# Fitting a nanobody to the strands and loops of a Rieske protein

A protein surface that mixes hydrocarbon side chains, charged groups and exposed backbone poses an awkward chemical problem. A binder has to cover the greasy parts while replacing the hydrogen bonds that polar atoms give up when water leaves. Here that surface belongs to an archaeal Rieske (2Fe-2S) protein, and the binder is a 124-residue nanobody. Every structure and binding effect described is a computational prediction, with no laboratory measurement behind it.

Target sequence: MTKIFLANYEEIPENGIKKIDFGGRPSIIIKYKGRIFAYIDVCTHLGGPLNLDNDVLRCEWHDSTFDVITGKAKSGPAPKDSKLIRLPVIIEEGKIYYVYEE

Starting nanobody: QVQLQESGGGLVQAGGSLRLSCAASEHSDSLFVVGWFRQAPGKEREFVAAILWINGRTYYADSVKGRFTISRDNAKRTQYLQMSSLKPEDTAVYYCAADYVFYGPDGTSYYEYWGQGTQVTVSS

The predicted pose of the binder on its target:
Amino acid sequence: MTKIFLANYEEIPENGIKKIDFGGRPSIIIKYKGRIFAYIDVCTHLGGPLNLDNDVLRCEWHDSTFDVITGKAKSGPAPKDSKLIRLPVIIEEGKIYYVYEE
Amino acid sequence: QVQLQESGGGLVQAGGSLRLSCAASEHSDSLFVVGWFRQAPGKEREFVAAILWINGRTYYADSVKGRFTISRDNAKRTQYLQMSSLKPEDTAVYYCAADYVFYGPDGTSYYEYWGQGTQVTVSS
């Protein structure tokens, strides 16, 4: 199985965010209640960057919000049925890896 | 909301086989891992097996390796746990679970969605 190291689990602060560049695509890794979530850092409204605001991801440009767990749009100008692009990841031996399809 | 339903449990003699099924509701968004856990009376729930949606990679607890096989039928949105060479120690309630991230066989169980469980009883 081909996998790519993204970050150490412990380096992501609880209720925190790490911005990374994944293959030229801005991406985010969030730790929320000890759980890891990874997304392409592109709001579904007009592509603005996201940050963690308590229990939602908030776009810095026009305040769209997204559910941290599911990535679904919750409020603001983002289309209500839209969702963030998730990066498929696993955690092995305290390391967060992106995993390829196949 | 994703809902999971197990079936296929029952009573079986030691050495026998059972196949558990886990059906996902029609509104499964983007689940990346499906797993099976089990809990015997008075014991903590333990990991049994998992399969990654994206690439089909499987993981097993040491206690079931070589005896249990997890698989997925994408067309039916159903996952299966084939249990063979069953032992009385396998007696437990078996739970199907699903999540967006896999934390390994020994990791903490952070699965978002859980079924109600199905009883498996293995008589000696």
């Amino acid at each position: 199985m081909t996998k790519i190291f993204l970050a150490n689990y412990e380096e992501i602060p609880e209720n925190g965010i790490k911005k990374i560049d994944f293959g030229g695509r801005p991406s985010i890794i969030i730790k929320y209640k000890g759980r890891i979530f990874a997304y392409i850092d592109v709001c579904t409204h007009l592509g603005g960057p996201l940050n963690l605001d308590n229990d939602v991801l908030r776009c810095e440009w026009h305040d769209s919000t997204f559910d941290v767990i599911t990535g679904k749009a919750k409020s603001g100008p983002a289309p209500k049925d839209s969702k963030l692009i998730r990066l498929p990841v696993i955690i092995e031996e305290g390391k967060i890896y992106y995993v390829y399809e196949e | 909301q994703v809902q999971l339903q197990e079936s296929g449990g029952g009573l079986v003699q030691a050495g026998g086989s059972l196949r558990l099924s886990c059906a996902a509701s029609e509104h499964s968004d983007s689940l990346f891992v499906v797993g099976w856990f089990r809990q015997a009376p008075g014991k903590e729930r333990e990991f049994v097996a998992a399969i990654l949606w994206i690439n089909g990679r499987t993981y097993y607890a040491d206690s079931v390796k070589g005896r249990f096989t997890i698989s997925r039928d994408n067309a039916k949105r159903t996952q299966y746990l084939q249990m063979s060479s069953l032992k009385p120690e396998d007696t437990a309630v078996y739970y199907c679970a699903a999540d967006y991230v896999f934390y390994g066989p020994d990791g903490t169980s952070y699965y978002e969605y859980w079924g109600q469980g199905t009883q498996v009883t293995v008589s000696s």

Residues are numbered sequentially along each chain, without an antibody numbering scheme. Of the nanobody's binding loops, CDR1 starts with F32 against target P88, while CDR2 meets target M1, P88, I90, E92 and the end of the chain. CDR3 lies along target V89 to I91 and also reaches R35, I36, I69 and R86. Each variant makes one change to the working design, meaning the best design so far, and is compared with it.

## S30D

What happens when the serine at CDR1 position 30 becomes aspartate?

Predicted affinity increases, and S30D enters the working design. The serine only brushes target K83 and R86, whereas aspartate forms salt bridges with both and packs against R86. A short, negative side chain plausibly suits this positively charged patch of loop. Elsewhere, binder E112 gains contact with target I69, and binder N55 loses its packing on target E102.

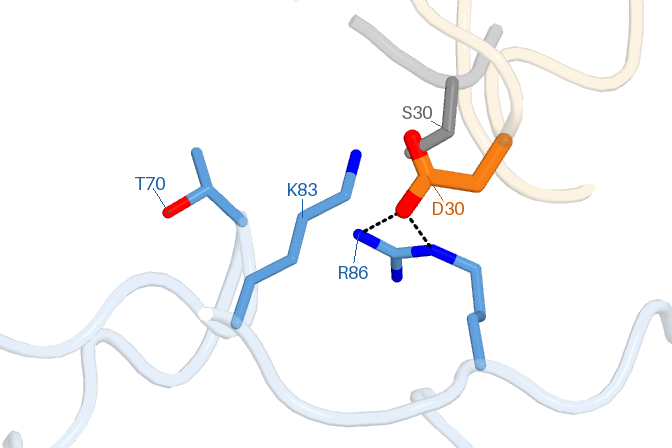
S30D is shown near target T70, K83 and R86, with the old side chain gray, the new one orange and target residues blue. Only one of the repeated predictions is pictured each time, with dashes for its possible hydrogen bonds; some don't hold up in repeat predictions, and the text doesn't count them.

## F102K

How does lysine compare with phenylalanine at CDR3 position 102?

The change is predicted to be severely damaging, so F102 stays. The phenylalanine residue makes a backbone-to-backbone hydrogen bond with target I91, and the lysine variant cannot be placed on the target with confidence. Lysine has the same backbone atoms, so that bond alone does not explain the result. The ring may help hold the loop in the shape that the pairing needs.

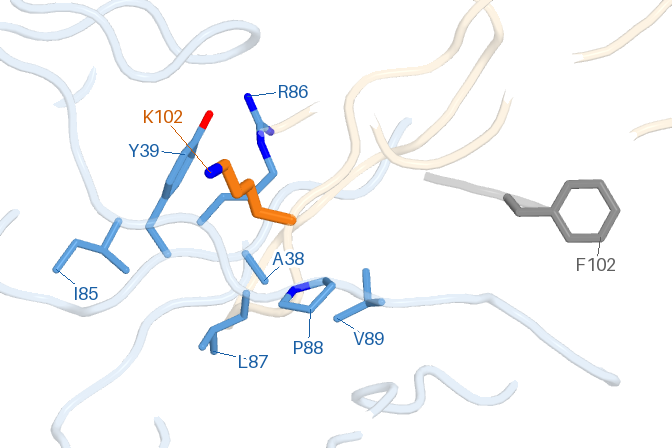
F102K is laid onto the earlier design's pose, near target residues including R86, L87, P88 and V89.

## Y100R

What does arginine do in place of the binder's Y100, in CDR3?

Computed binding goes down sharply, and the tyrosine is kept. Y100 packs on target I69 and R86, while the arginine variant has no reliable bound arrangement. A flat aromatic ring can lie against both an isoleucine and an arginine, and losing that fit is a likely cost. Repulsion from R86 could add to it.

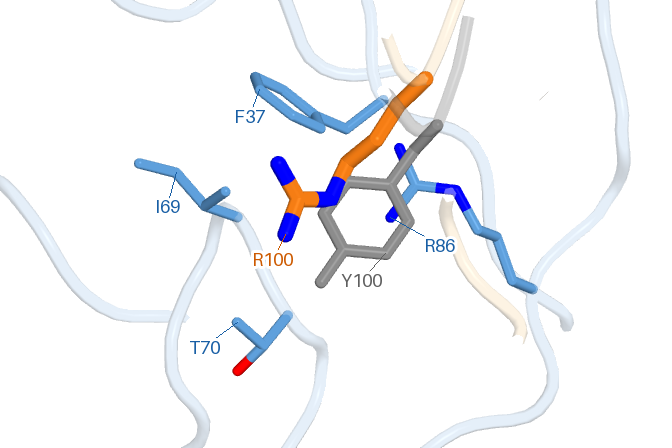
Y100R is shown with target F37, I69, T70 and R86.

## D30N

What follows from exchanging the CDR1 aspartate for its amide, asparagine?

The result is a predicted loss, and D30 remains. The salt bridges to target K83 and R86 disappear along with the packing on R86, leaving only a faint contact with K83. Because the two side chains are nearly the same size and shape, the comparison points to charge as the useful property.

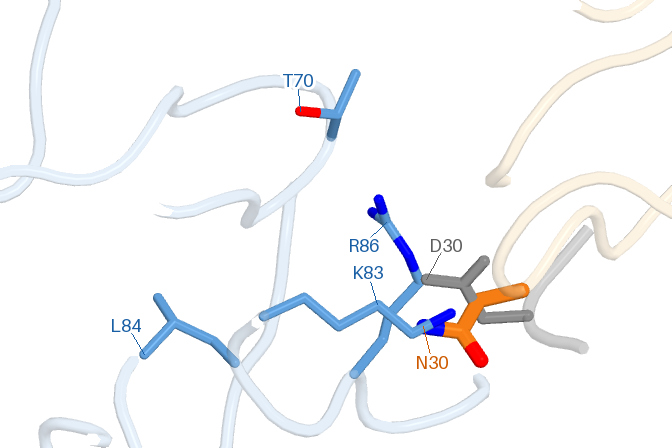
D30N is shown with target T70, K83, L84 and R86.

## L52R

How does the nanobody respond to arginine at CDR2 position 52?

Predicted affinity decreases steeply, so the working design keeps L52. The leucine only grazes target M1 and I90, yet with arginine the binding geometry becomes uncertain. Such light contacts hardly account for so large an effect. One possibility is that a charged group is costly to accommodate among these nonpolar neighbors.

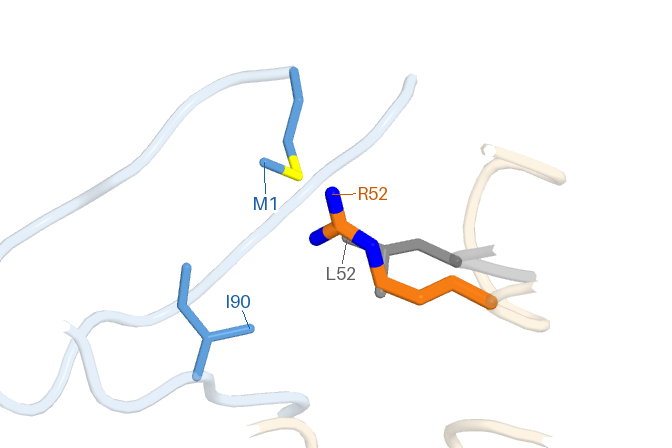
L52R is shown with target M1 and I90.

## D30G

What is the effect of glycine, which has no side chain, at CDR1 position 30?

Computed binding goes down, and aspartate is retained. Where D30 pairs with target K83 and R86, glycine makes only marginal contact with R86. Serine, asparagine and glycine all trail aspartate, which supports the inference that this spot favors a negative charge over a merely small or polar residue.

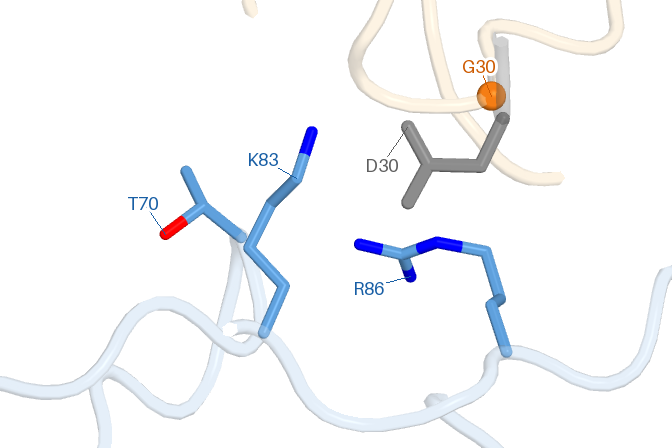
D30G is shown with target T70, K83 and R86.

## E112L

How does leucine fare in place of glutamate at CDR3 position 112?

It is predicted to be tolerated, but without an advantage it is not carried forward. E112 forms a salt bridge with target R35 and packs on I69. Leucine gives up both and packs on R35 instead, while binder F102 gains contact with target I90. Arginine has a hydrocarbon stem as well as a charged tip, so the new packing may offset the lost ion pair.

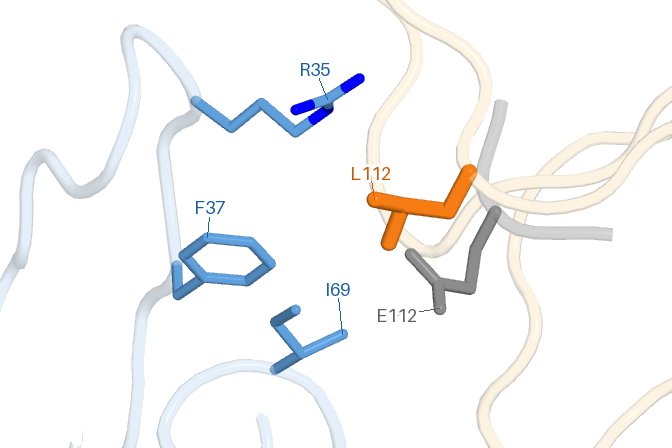
E112L is shown with target R35, F37 and I69.

## Y110D

What comes of putting aspartate at CDR3 position 110?

Predicted affinity is essentially unchanged, and Y110 stays. The tyrosine packs on target R35, whereas the aspartate residue hydrogen-bonds to R35 through its own backbone. No salt bridge appears, so an acid near an arginine does not automatically pair with it. The ring also seems less important here than the one at binder position 100.

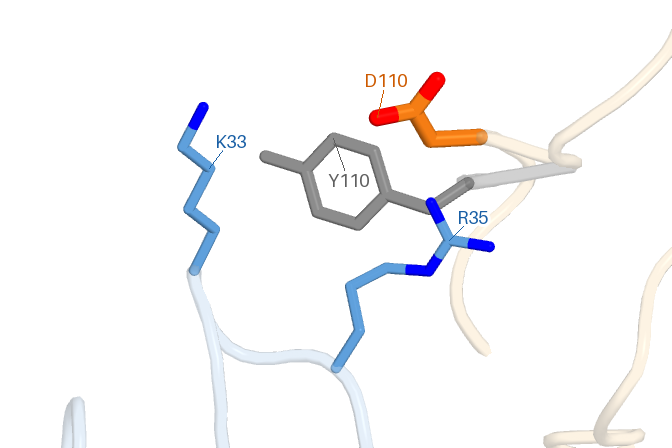
Y110D is shown with target K33 and R35.

## Y100E

What happens when the binder's Y100 becomes negatively charged glutamate?

There is a large predicted loss, and the change is dropped. Tyrosine's packing on target I69 and R86 gives way to a complex with no dependable geometry. Glutamate could in principle attract R86, but it fares badly, as arginine does. The missing ring is therefore a better shared explanation than the sign of the charge.

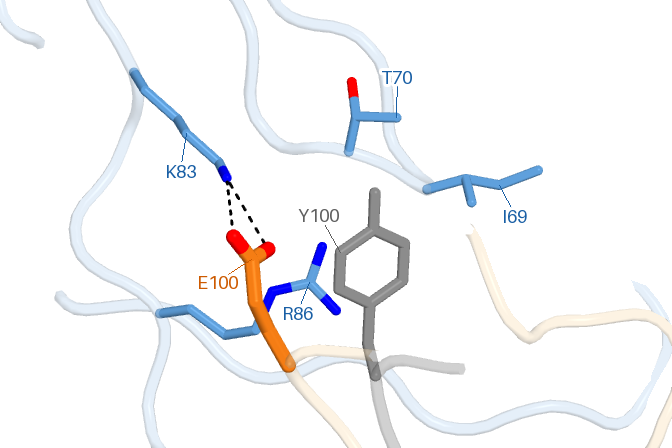
Y100E is shown with target I69, T70, K83 and R86.

## Y100D

How does the shorter acid, aspartate, behave at the same position?

It too is predicted to be highly damaging, and Y100 remains. No convincing bound structure emerges to replace the one in which tyrosine rests on target I69 and R86. Aspartate pairs with R86 from binder position 30, but here it probably offers too little nonpolar surface to stand in for the ring.

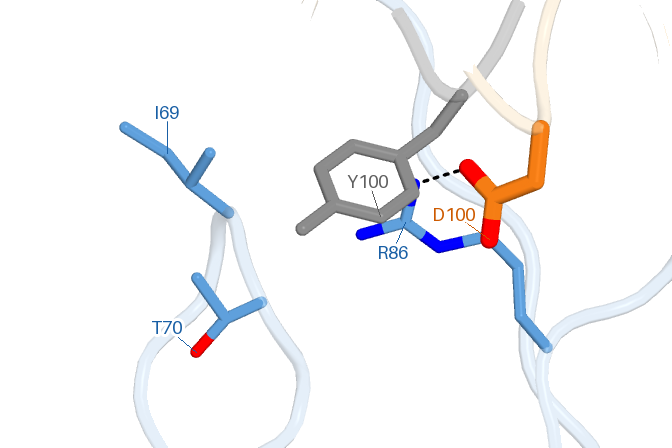
Y100D is shown with target I69, T70 and R86.

## V101L

What does one extra carbon do when the binder's V101, in CDR3, becomes leucine?

Computed binding falls a long way, so valine is kept. V101 packs on target V89, and the leucine variant has no trustworthy placement. Both residues are hydrophobic, which suggests that shape is the issue. Valine is compact, branches close to the backbone and favors extended conformations, so leucine may crowd the site or disturb the neighboring backbone pairing.

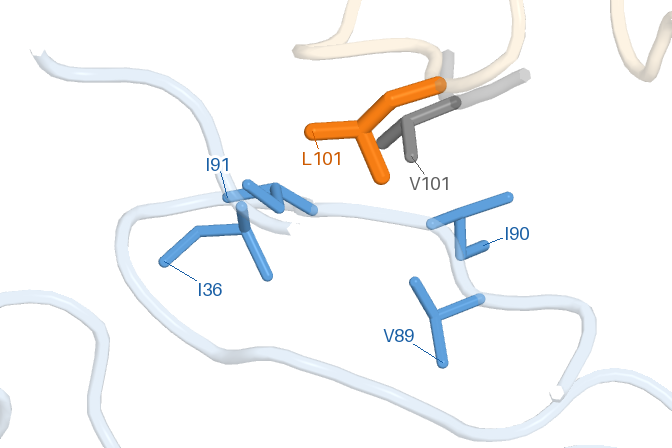
V101L is shown with target I36, V89, I90 and I91.

## F102N

What results from a neutral, polar asparagine at CDR3 position 102?

Predicted affinity decreases greatly, and F102 stays. The phenylalanine residue pairs its backbone with target I91, but the asparagine variant's position on the target is unresolved. Since lysine and asparagine both do poorly, positive charge cannot be the whole problem. A bulky hydrophobic side chain may be needed to support this stretch of CDR3.

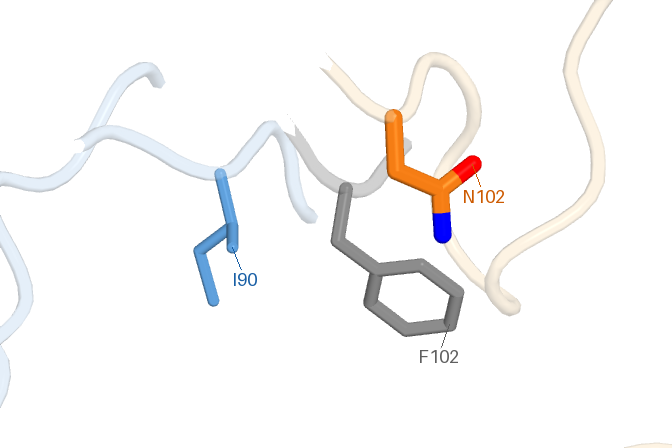
F102N is shown with target I90.

## W53R

How does the design respond when the tryptophan at CDR2 position 53 becomes arginine?

The change is predicted to be strongly advantageous, and W53R joins S30D in the working design. Neither side chain keeps a steady contact with the target, so direct interactions do not explain the gain. Nearby, binder F32 leaves target I90 and V99 and gains packing on R86, while binder N55 regains target E102. The change may act indirectly, by altering how the loops sit.

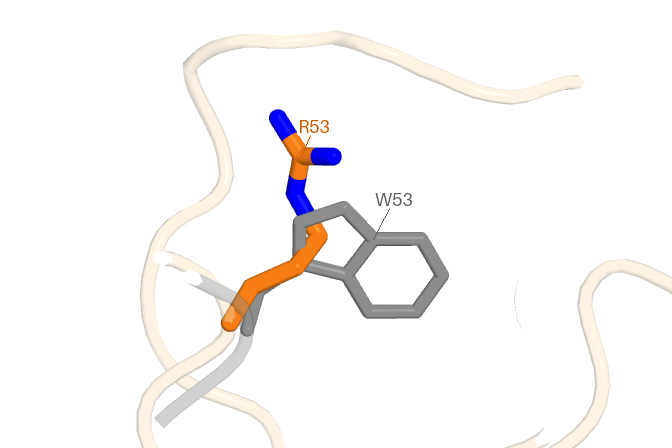
W53R is shown with no target residue close enough to be drawn.

## L52Y

What does tyrosine do at CDR2 position 52?

It is predicted to be tolerated, with no real gain, and L52 is kept. Leucine lightly touches target M1 and I90, while tyrosine packs on target I90 and V99 and hydrogen-bonds to the backbone of V89. Binder N55 shifts its packing from target E102 to V99. The richer set of contacts brings no net benefit, but the room for tyrosine suggests that arginine's difficulty here is more about charge than bulk.

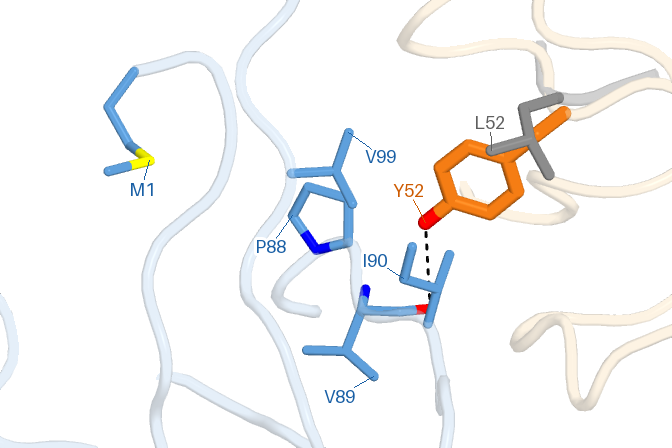
L52Y is shown with target M1, P88, V89, I90 and V99.

## R57Y

How does tyrosine compare with arginine at CDR2 position 57?

Computed binding goes up, and R57Y is carried forward. The arginine forms a salt bridge with target E92 in the starting design, but by this stage it only packs on M1. Tyrosine keeps that packing and adds a hydrogen bond to the backbone of M1. A ring with a polar tip plausibly suits a spot that offers both a methionine side chain and accessible backbone.

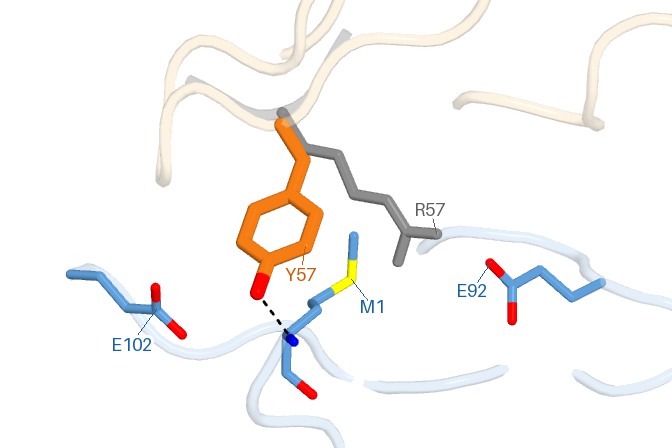
R57Y is shown with target M1, E92 and E102.

## S109E

What happens when the serine at CDR3 position 109 becomes glutamate?

Predicted affinity decreases, so serine stays. Neither residue makes a lasting contact with the target, and the contacts leave the loss unexplained. An effect on loop shape or overall charge is possible.

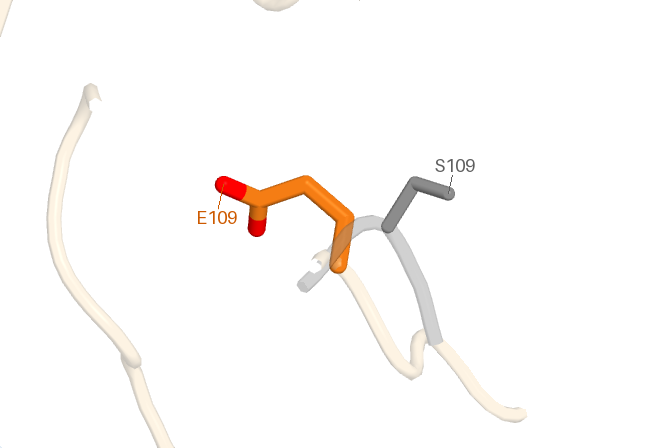
S109E is shown with no target residue near enough to be drawn.

## F32L

What is the effect of leucine in place of phenylalanine at CDR1 position 32?

This is a predicted gain, and F32L enters the working design. Phenylalanine packs on target R86 and P88, whereas leucine only skims P88, V89 and I90. The benefit thus comes with lighter contact, and its cause is not evident. Perhaps the smaller side chain lets the surrounding loops settle more comfortably.

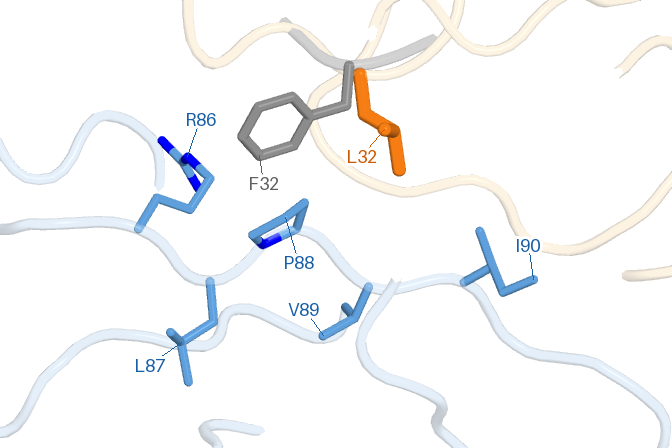
F32L is shown with target R86, L87, P88, V89 and I90.

## Y100E with R53, Y57 and L32 in place

How does glutamate at binder position 100 fare in this altered background?

Computed binding again goes down sharply, and tyrosine is retained. This time glutamate packs on target R86, but tyrosine's contact with I69 is gone. Binder E112 also loses I69, while the backbone of binder Y110 gains a hydrogen bond to target R35. The repeated loss strengthens the inference that this position needs a side chain able to cover I69 as well as R86.

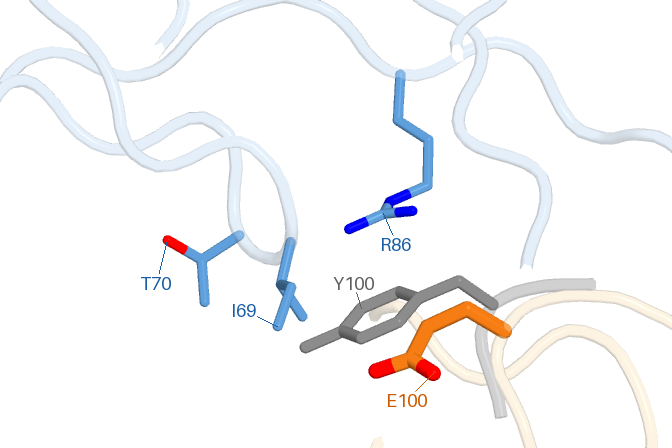
Y100E is shown with target I69, T70 and R86.

## The resulting design

The best design carries S30D, F32L, W53R and R57Y. Its predicted affinity is far higher than that of the starting nanobody, and its interface is modelled with confidence.

Final sequence: QVQLQESGGGLVQAGGSLRLSCAASEHSDDLLVVGWFRQAPGKEREFVAAILRINGYTYYADSVKGRFTISRDNAKRTQYLQMSSLKPEDTAVYYCAADYVFYGPDGTSYYEYWGQGTQVTVSS

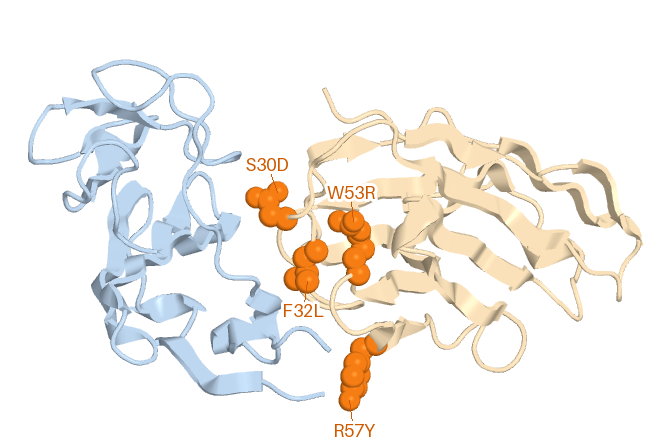
The whole final complex is shown with the target pale blue, the binder pale orange and the side chains that differ from the start as orange spheres.

## What this target wants from a binder

The predictions favor a CDR3 core with little freedom to change: binder Y100 against target I69 and R86, compact V101 against V89, and hydrophobic F102 pairing its backbone with I91. Beside these, binder Y103 packs on target I91 and hydrogen-bonds to the backbone of I36, and binder D99 forms a salt bridge with R35, though neither is varied here. Binder positions 110 and 112, also facing R35, appear more forgiving.

Around that core, the predictions favor aspartate at binder position 30 for target K83 and R86, tyrosine at 57 for M1, and leucine or tyrosine at 52. Leucine at 32 and arginine at 53 are also preferred, for reasons the contacts do not settle. Binder I54 and N55, also unvaried, hold the end of the target chain, with I54 pairing its backbone with target E102.

The predictions disfavor charged residues at binder position 100, leucine at 101, lysine or asparagine at 102, arginine at 52, glutamate at 109 and removal of the charge at 30. On this surface, charge appears useful where it can pair with a partner without displacing the packing at the core.